# Ranking nanobody variants against a Nocardia EFTu-like domain

Target sequence: MTEVNFTVTDVFDIQTRDGLLVAGQLVSGEITAGDVLRNATTGKPVTVLGVEFHSSREPGRFTLIIDRRDHAHIQVGQHLEGPR

Starting nanobody (VHH) sequence: EVQLVESGGGLVQPGGSLTLSCAASGSISSFAFLAWYRQAPGKKRELVAGILGSGRTYYMDSVKGRFTISRDNAKNSVYLQMNSLRAEDTAVYYCAAVMPDSSSGSTLVPYWGQGTLVTVSS

A model of the two together, with the target as the first chain:
Amino acid sequence: MTEVNFTVTDVFDIQTRDGLLVAGQLVSGEITAGDVLRNATTGKPVTVLGVEFHSSREPGRFTLIIDRRDHAHIQVGQHLEGPR
Amino acid sequence: EVQLVESGGGLVQPGGSLTLSCAASGSISSFAFLAWYRQAPGKKRELVAGILGSGRTYYMDSVKGRFTISRDNAKNSVYLQMNSLRAEDTAVYYCAAVMPDSSSGSTLVPYWGQGTLVTVSS
């Protein structure tokens, strides 16, 4: 199983509980709704509530839907990693 | 460049209905998130309803069951059907669209309309 590595490129708060949009580049692995990733910088878990695909012309670019309560633990430039 | 134009605001009695429309100058199929926000005088702008490209919808608690957001990609439009309106729904309503800005890489860029006033008063 390929380890997930997702580099955060932008964060947008749509101001609802489960409304943190986390855009980024999927470097390796696959992400699906329900996955629990780890922020490599903070060590904190991040639950993926949904995945939005941008475009077939931008492969590997996704926007993740994250619980807003995890906002303090996600910043641009950080990496989200899957379980080994 | 994307421009968003709202329409459909106006004066309506409590219990009444109103449909807000937002027309985009660019293709809305490229937007990650389309939404209506509102701002009443002296209050912070708040999300009313939103819809993602997948069709997943969001509503603030006070409008759930009364308001419905929808998008029509063929018409480059997003709509807000507002039913059972109350005085506290009085606000300027803003259409918003959030998409990656290809010129700056992967950043999510919000685009905002100019707003349309909804007044709920007897």
């Amino acid at each position: 199983m390929t380890e997930v590595n997702f580099t955060v490129t932008d964060v947008f708060d749509i101001q609802t509980r489960d409304g943190l949009l986390v855009a980024g580049q999927l470097v390796s692995g696959e992400i699906t709704a329900g996955d629990v990733l780890r922020n490599a910088t903070t060590g904190k878990p991040v639950t993926v509530l949904g995945v939005e695909f941008h475009s077939s012309r931008e492969p590997g670019r996704f926007t993740l839907i994250i619980d807003r309560r995890d906002h303090a633990h996600i910043q641009v430039g950080q990496h989200l990693e899957g379980p080994r | 460049e994307v421009q968003l134009v709202e329409s459909g605001g106006g004066l309506v009695q409590p219990g009444g209905s109103l449909t807000l429309s937002c027309a985009a100058s660019g293709s809305i199929s490229s937007f990650a998130f389309l939404a209506w926000y509102r701002q009443a005088p002296g209050k912070k702008r708040e999300l009313v309803a939103g819809i993602l490209g997948s069709g997943r919808t969001y509503y603030m608690d006070s409008v759930k069951g009364r308001f419905t957001i929808s998008r029509d990609n063929a018409k480059n439009s997003v709509y807000l059907q507002m039913n059972s309106l109350r005085a506290e729904d009085t606000a300027v309503y803003y259409c918003a669209a959030v998409m990656p800005d290809s010129s700056s890489g992967s950043t999510l860029v919000p685009y905002w309309g100019q707003g349309t006033l909804v007044t709920v008063s007897s």

The target was a translation elongation factor EFTu-like domain-containing protein from Nocardia, possibly a single domain of it. Its strands presented a hydrophobic patch (Phe12, Leu21, Ala23, Ile65) alongside polar Thr9 and Thr63 and charged Asp10, Glu52 and Arg61, while a loop contributed Ile14 and Thr16.

All structures and binding outcomes here were computed, and none was checked by experiment. Residues are numbered sequentially along each chain, not by an antibody scheme. Each step mutated the current lead, the best-ranked design up to that point.

## The CDRs around target Leu21 and Glu52

Step 1 combined p.Phe33Leu in CDR1 with p.Ser54His in CDR2. Binder Phe33 had rested against target Ile14 and Leu21, and Ser54 had hydrogen-bonded to target Glu52. The pair was predicted to be a large setback. The variant could not be placed reliably, so a smaller hydrophobic side chain and the loss of the serine hydroxyl both remained possible causes.

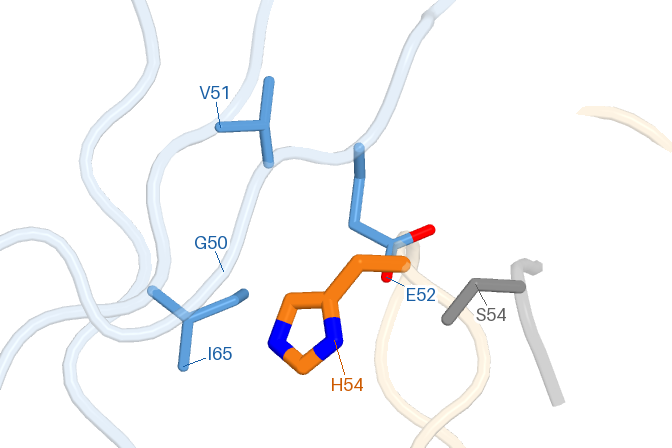
The p.Ser54His mutation overlaid on the earlier pose, with the old side chain gray, the new one orange and target Gly50, Val51, Glu52 and Ile65 blue. Throughout, dashed lines are the polar contacts of just the one model drawn; the text goes by what most predictions agree on, which may be fewer bonds.

Step 2 paired p.Leu52Tyr with p.Ser106Gln. Binder Leu52 had contacted target Glu52 and Ile65, and Ser106 had hydrogen-bonded to target Arg61. These CDR2 and CDR3 mutations weakened predicted binding. No dependable pose emerged. Both side chains grew, so crowding at either site was plausible.

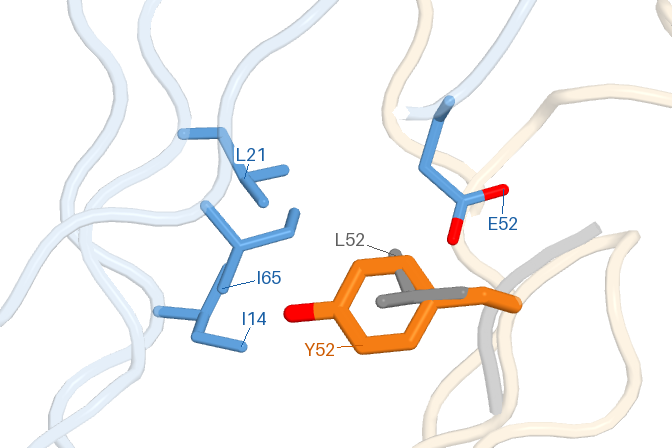
The p.Leu52Tyr mutation overlaid on the earlier pose, near target Ile14, Leu21, Glu52 and Ile65.

Step 3 introduced p.Ser54Tyr and p.Thr107His, replacing the serine bonded to target Glu52 and a CDR3 threonine lying against target Asp10. Binding was expected to rise, and the variant became the current lead. Tyr54 lay against target Glu52 and Phe53, while His107 only grazed target Thr9 and Asp10. Binder Tyr37 and Gly53 gained hydrogen bonds to target Ile14 and Glu52, respectively, though polar links to target Asp18 were lost. The binder may have settled into a better position, but neither mutation could be credited alone.

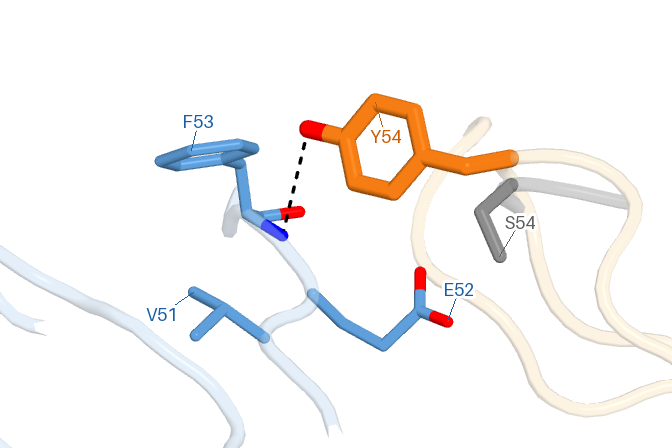
The p.Ser54Tyr mutation beside target Val51, Glu52 and Phe53.

Step 4 tested p.Leu108Ile in CDR3. The leucine had covered target Phe12, Leu21 and Ala23, with its backbone hydrogen-bonded to target Asp10. Placed in the current lead, the mutation shifted predicted binding sharply downward. The complex had no reliable arrangement. Isoleucine is equally large but branches closer to the backbone, which suggested that this patch was sensitive to shape.

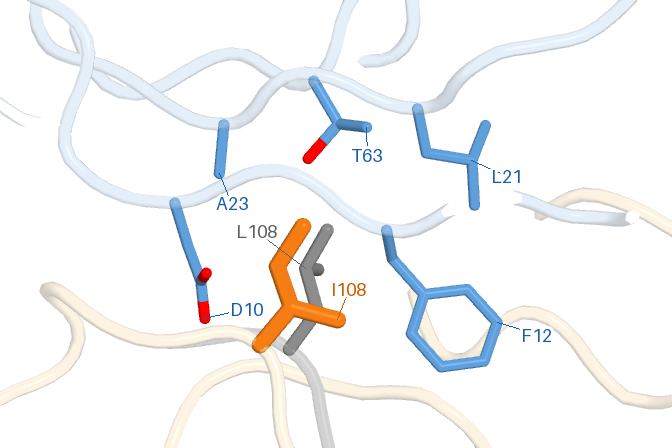
The p.Leu108Ile mutation among target Asp10, Phe12, Leu21, Ala23 and Thr63.

## The target's Ile14 to Asp18 stretch

Step 5 joined p.Phe33Val with p.Arg56Tyr. Binder Phe33 had contacted target Ile14 and Leu21, and CDR2 Arg56 had hydrogen-bonded to the backbone of target Leu49. The pair was likely a setback for modelled binding. Val33 kept the same partners, but Tyr56 merely brushed target Asp18, and hydrogen bonds from binder Tyr37, Gly53 and Ser106 disappeared. Either thinner hydrophobic cover or the missing arginine could have loosened the fit.

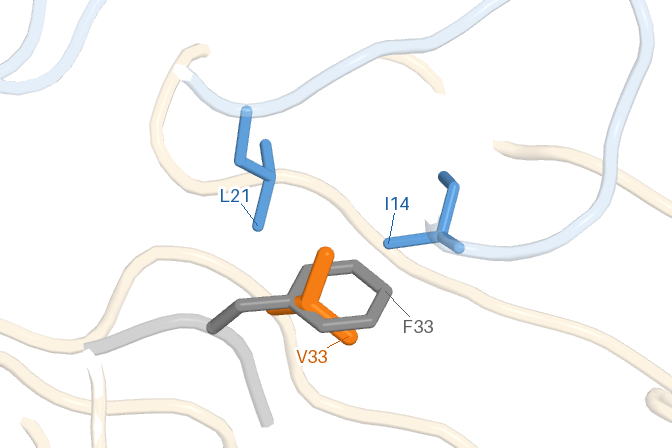
The p.Phe33Val mutation facing target Ile14 and Leu21.

Step 6, p.Tyr58Phe, removed the hydroxyl from a ring that had rested on target Thr16 and Asp18. This CDR2 mutation left predicted binding about as it was and was not carried forward. Phe58 retained only the contact with target Asp18, so the hydroxyl apparently contributed little in this background.

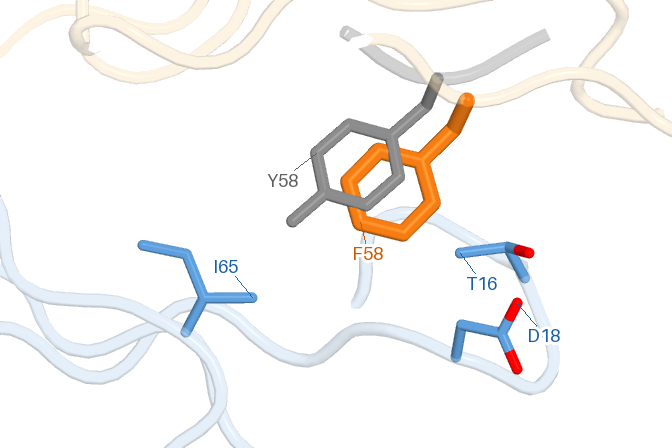
The p.Tyr58Phe mutation near target Thr16, Asp18 and Ile65.

## Around target Arg61, Glu52 and His54

Step 7 made p.Ser104Tyr in CDR3, where the serine's backbone had hydrogen-bonded to target Arg61. Binding was expected to fall. Tyr104 found no lasting partner, and binder Tyr37 and Gly53 lost their hydrogen bonds to the target. Such distant changes suggested a shifted pose, though the contacts did not explain why tyrosine would cause one.

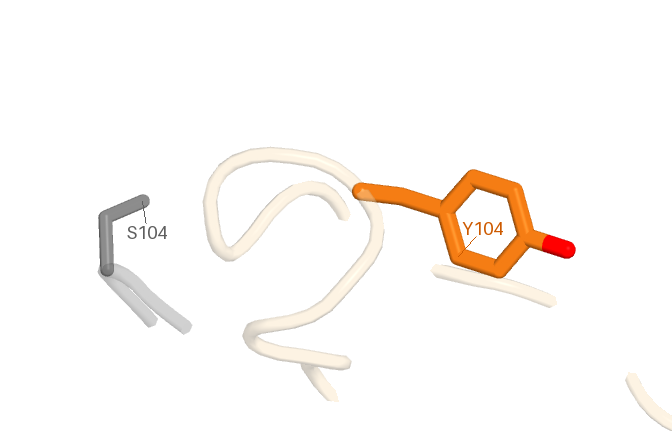
The p.Ser104Tyr mutation, with the old binder overlaid on the new pose and no target residue close enough to draw.

Step 8 combined p.Phe33Glu and p.Tyr54Asp. Binder Phe33 had covered target Ile14 and Leu21, and Tyr54 had leaned on target Glu52 and Phe53. In the current lead, the pair moved predicted binding far in the unfavorable direction. No trustworthy pose resulted. Burying a carboxylate against hydrophobic residues is costly, and another could have repelled target Glu52, but the two effects were not separated.

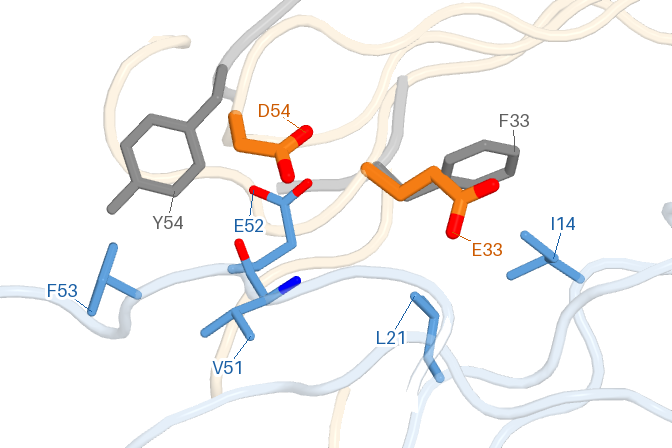
The p.Phe33Glu and p.Tyr54Asp mutations overlaid on the earlier pose, with target Ile14, Leu21, Glu52 and Phe53.

Step 9 tested p.Phe31Asp in CDR1, where the ring had only skimmed target His54. The mutation was predicted to be a large setback. The binder could not be positioned with confidence, and so faint an original contact did not explain the drop. Phe31 may have supported the shape of CDR1, or aspartate may have been unwelcome near target Glu52.

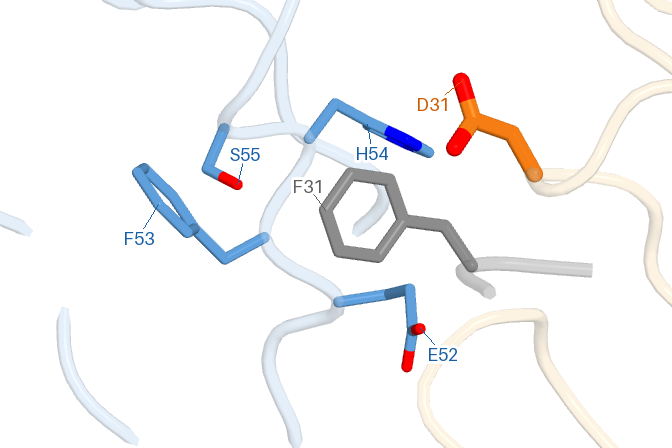
The p.Phe31Asp mutation beside target Glu52, Phe53, His54 and Ser55.

Step 10, p.Ala32Ile, enlarged a residue that had made no consistent contact with the target. This CDR1 mutation strengthened predicted binding and entered the current lead. Ile32 reached target Leu21, Glu52 and Thr63, while binder Phe33 and Val98 gave up their contacts with target Leu21. The larger nonpolar side chain probably filled space over the strands that alanine had left empty.

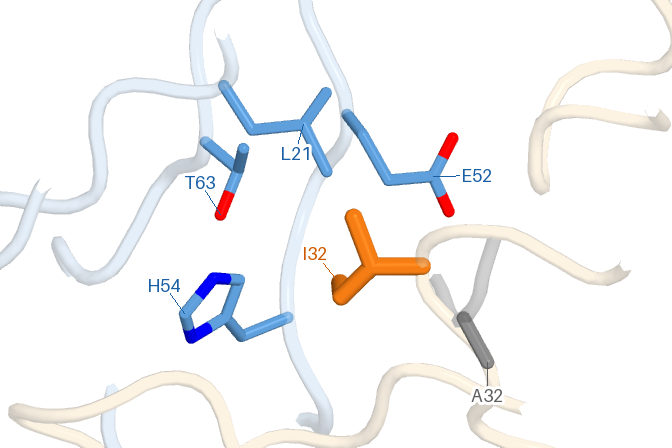
The p.Ala32Ile mutation among target Leu21, Glu52, His54 and Thr63.

Step 11 made p.Ile32Arg, replacing the side chain that now lay on target Leu21, Glu52 and Thr63. Binding was expected to fall steeply. Arg32 hydrogen-bonded to target His54 and Thr63, but it left Leu21 and formed no salt bridge with Glu52. The new bonds apparently could not repay the lost packing and the cost of bringing a charge into a partly hydrophobic space.

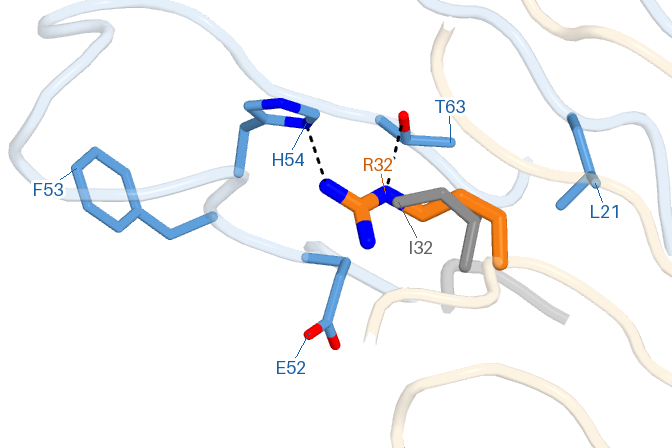
The p.Ile32Arg mutation with target Leu21, Glu52, Phe53, His54 and Thr63.

## CDR3 near target His54 and Glu58

Step 12 tested p.Pro100Trp, where the binder's proline had sat against target His54. Introduced into the current lead, it shifted modelled binding strongly for the worse. Trp100 contacted target Ala23, His54 and Arg61 and hydrogen-bonded to Glu58, yet binder Ser106 lost its bonds to target Thr9 and Arg61. Proline's restraint on the loop may have mattered more than the added surface.

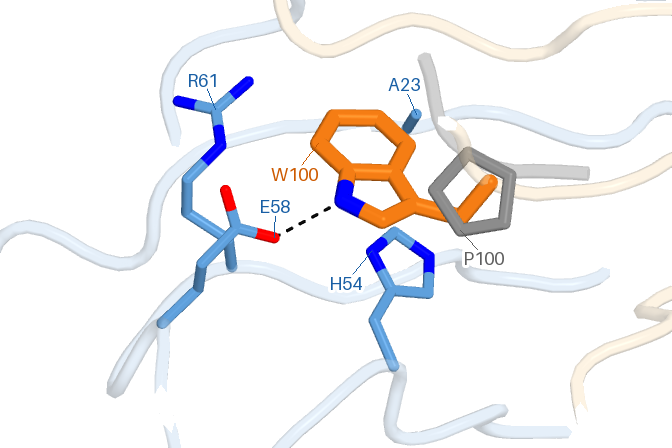
The p.Pro100Trp mutation near target Ala23, His54, Glu58 and Arg61.

Step 13 paired p.Pro100Leu with p.Ser103Asp. The proline had contacted target His54, and the serine had lightly touched target Glu58. The pair was likely a setback for computed binding. Leu100 still met target His54, while Asp103 had no stable partner. Losing proline's rigidity would fit this step and the previous one, although repulsion between Asp103 and target Glu58 was also possible.

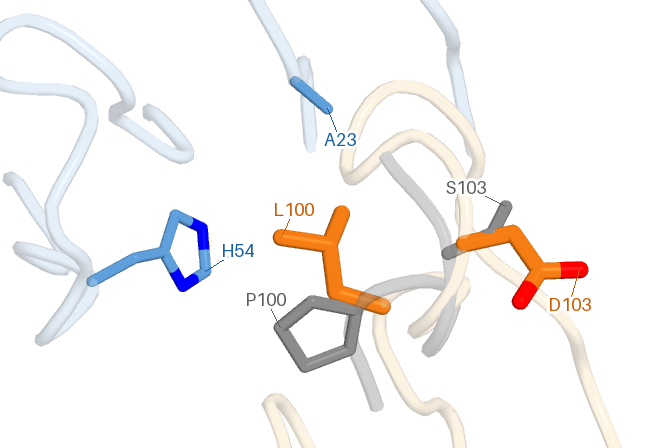
The p.Pro100Leu and p.Ser103Asp mutations with target Ala23 and His54.

Step 14 combined p.Arg56Lys and p.Ser104Trp. In the current lead, Arg56 had formed a salt bridge with target Asp18, and Ser104 had grazed target Glu58 and Arg61. These CDR2 and CDR3 mutations left predicted binding essentially unchanged, and neither was kept. Lys56 preserved the salt bridge. Trp104 lay on target Glu58 and made a backbone hydrogen bond to target Arg61, which lost its bond to binder Ser106. Gains and losses may have cancelled, and bulk alone seemed a poor explanation for the earlier Tyr104 result.

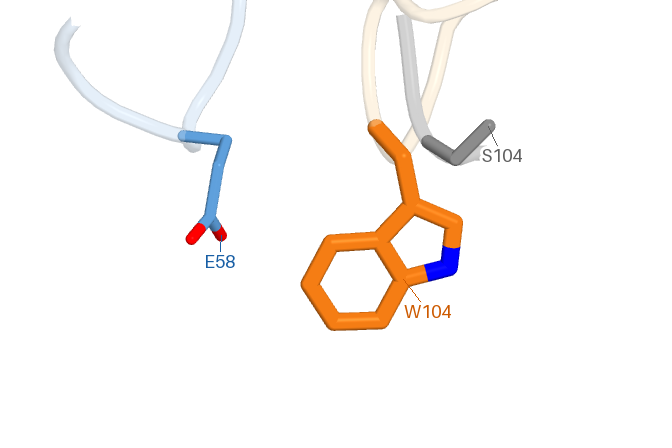
The p.Ser104Trp mutation beside target Glu58.

## The strands at target Glu52, Thr9 and Asp10

Step 15, p.Tyr54Ser, restored the starting residue. The tyrosine had contacted target Gly50, Glu52 and Ile65, with a backbone hydrogen bond to Glu52. Binding was expected to rise, and this variant became the current lead. Ser54 bonded to target Glu52 through both backbone and hydroxyl, and binder Leu52 also closed against that glutamate. A small hydrogen-bond donor seemed to suit the site better than a ring. The gain in step 3 might therefore have come from His107, though Ile32 had since changed the background.

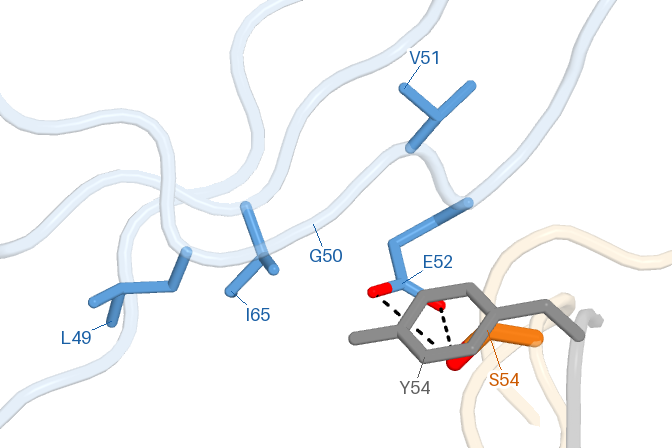
The p.Tyr54Ser mutation near target Leu49, Gly50, Val51, Glu52 and Ile65.

Step 16 introduced p.Gly105Glu and p.Ser106Trp in CDR3. The glycine had just reached target Arg61, and the serine had lain against target Thr9 with a backbone hydrogen bond to it. Placed in the current lead, the pair shifted predicted binding unfavorably. Glu105 made no persistent contact, while Trp106 kept the backbone bond but rested on target His54 and Arg61. Lost glycine flexibility or added bulk may have strained the loop, but the contacts did not settle the cause.

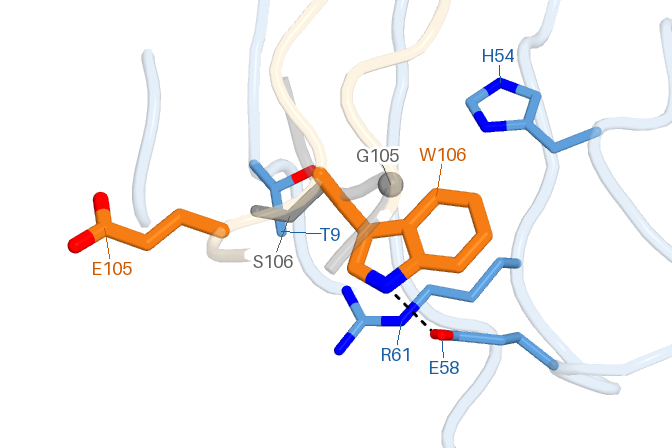
The p.Ser106Trp and p.Gly105Glu mutations with target Thr9, His54, Glu58 and Arg61.

Step 17 tested p.Leu108Lys at the leucine that had covered target Phe12, Leu21 and Ala23 and bonded through its backbone to Asp10. This CDR3 mutation greatly weakened predicted binding. Lys108 kept the backbone bond and added a salt bridge to target Asp10, but it abandoned the hydrophobic patch, and binder Ser106 lost hold of target Thr9. As with isoleucine, the likely cost was the loss of leucine's close fit.

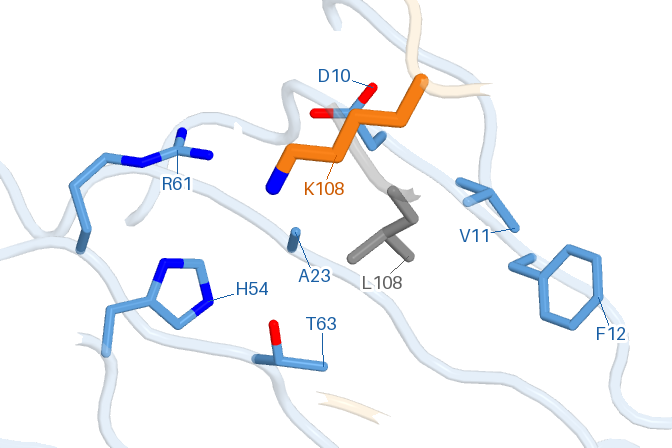
The p.Leu108Lys mutation among target residues including Asp10, Phe12, Ala23 and Thr63.

## The whole interface

The best-ranked design came from step 15: EVQLVESGGGLVQPGGSLTLSCAASGSISSFIFLAWYRQAPGKKRELVAGILGSGRTYYMDSVKGRFTISRDNAKNSVYLQMNSLRAEDTAVYYCAAVMPDSSSGSHLVPYWGQGTLVTVSS

It differed from the start by p.Ala32Ile and p.Thr107His, since position 54 had returned to serine. Its predicted binding ranked far above that of the start, and its modelled interface was moderately confident.

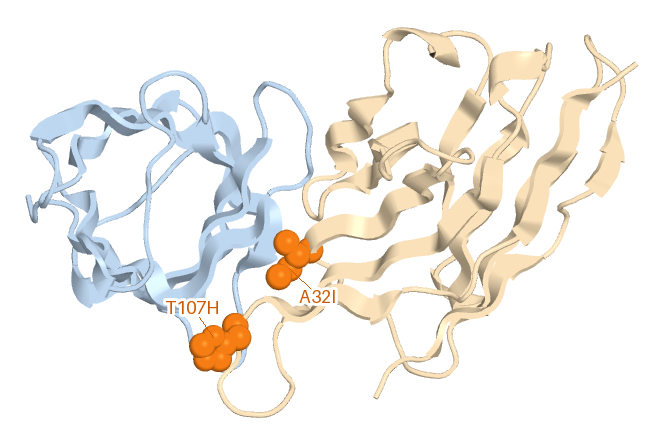
The final complex, with the target pale blue, the binder pale orange and side chains that differ from the start as orange spheres.

The predictions favored well-fitted hydrophobic side chains over the target's strands. The clearest cases were binder Leu108, on target Phe12, Leu21 and Ala23, and binder Ile32, which ended up against target Thr63. They also favored keeping Phe31 and Pro100 in the binder, perhaps for loop shape. Binder Phe33 on target Ile14, Leu52 on target Ile65, and His107 had less direct support, because those positions changed only in paired mutations.

At the polar margins, the preferred design used small residues: binder Gly53 and Ser54 hydrogen-bonded to target Glu52, and binder Ser106 to target Thr9. Phenylalanine was tolerated at binder position 58, as was Lys56 together with Trp104. The predictions argued against aspartate at 31, arginine at 32, tryptophan at 100, tyrosine at 104, and isoleucine or lysine at 108. Above all, they disfavored trading snug nonpolar packing for a charged side chain, even one that made new hydrogen bonds or a salt bridge.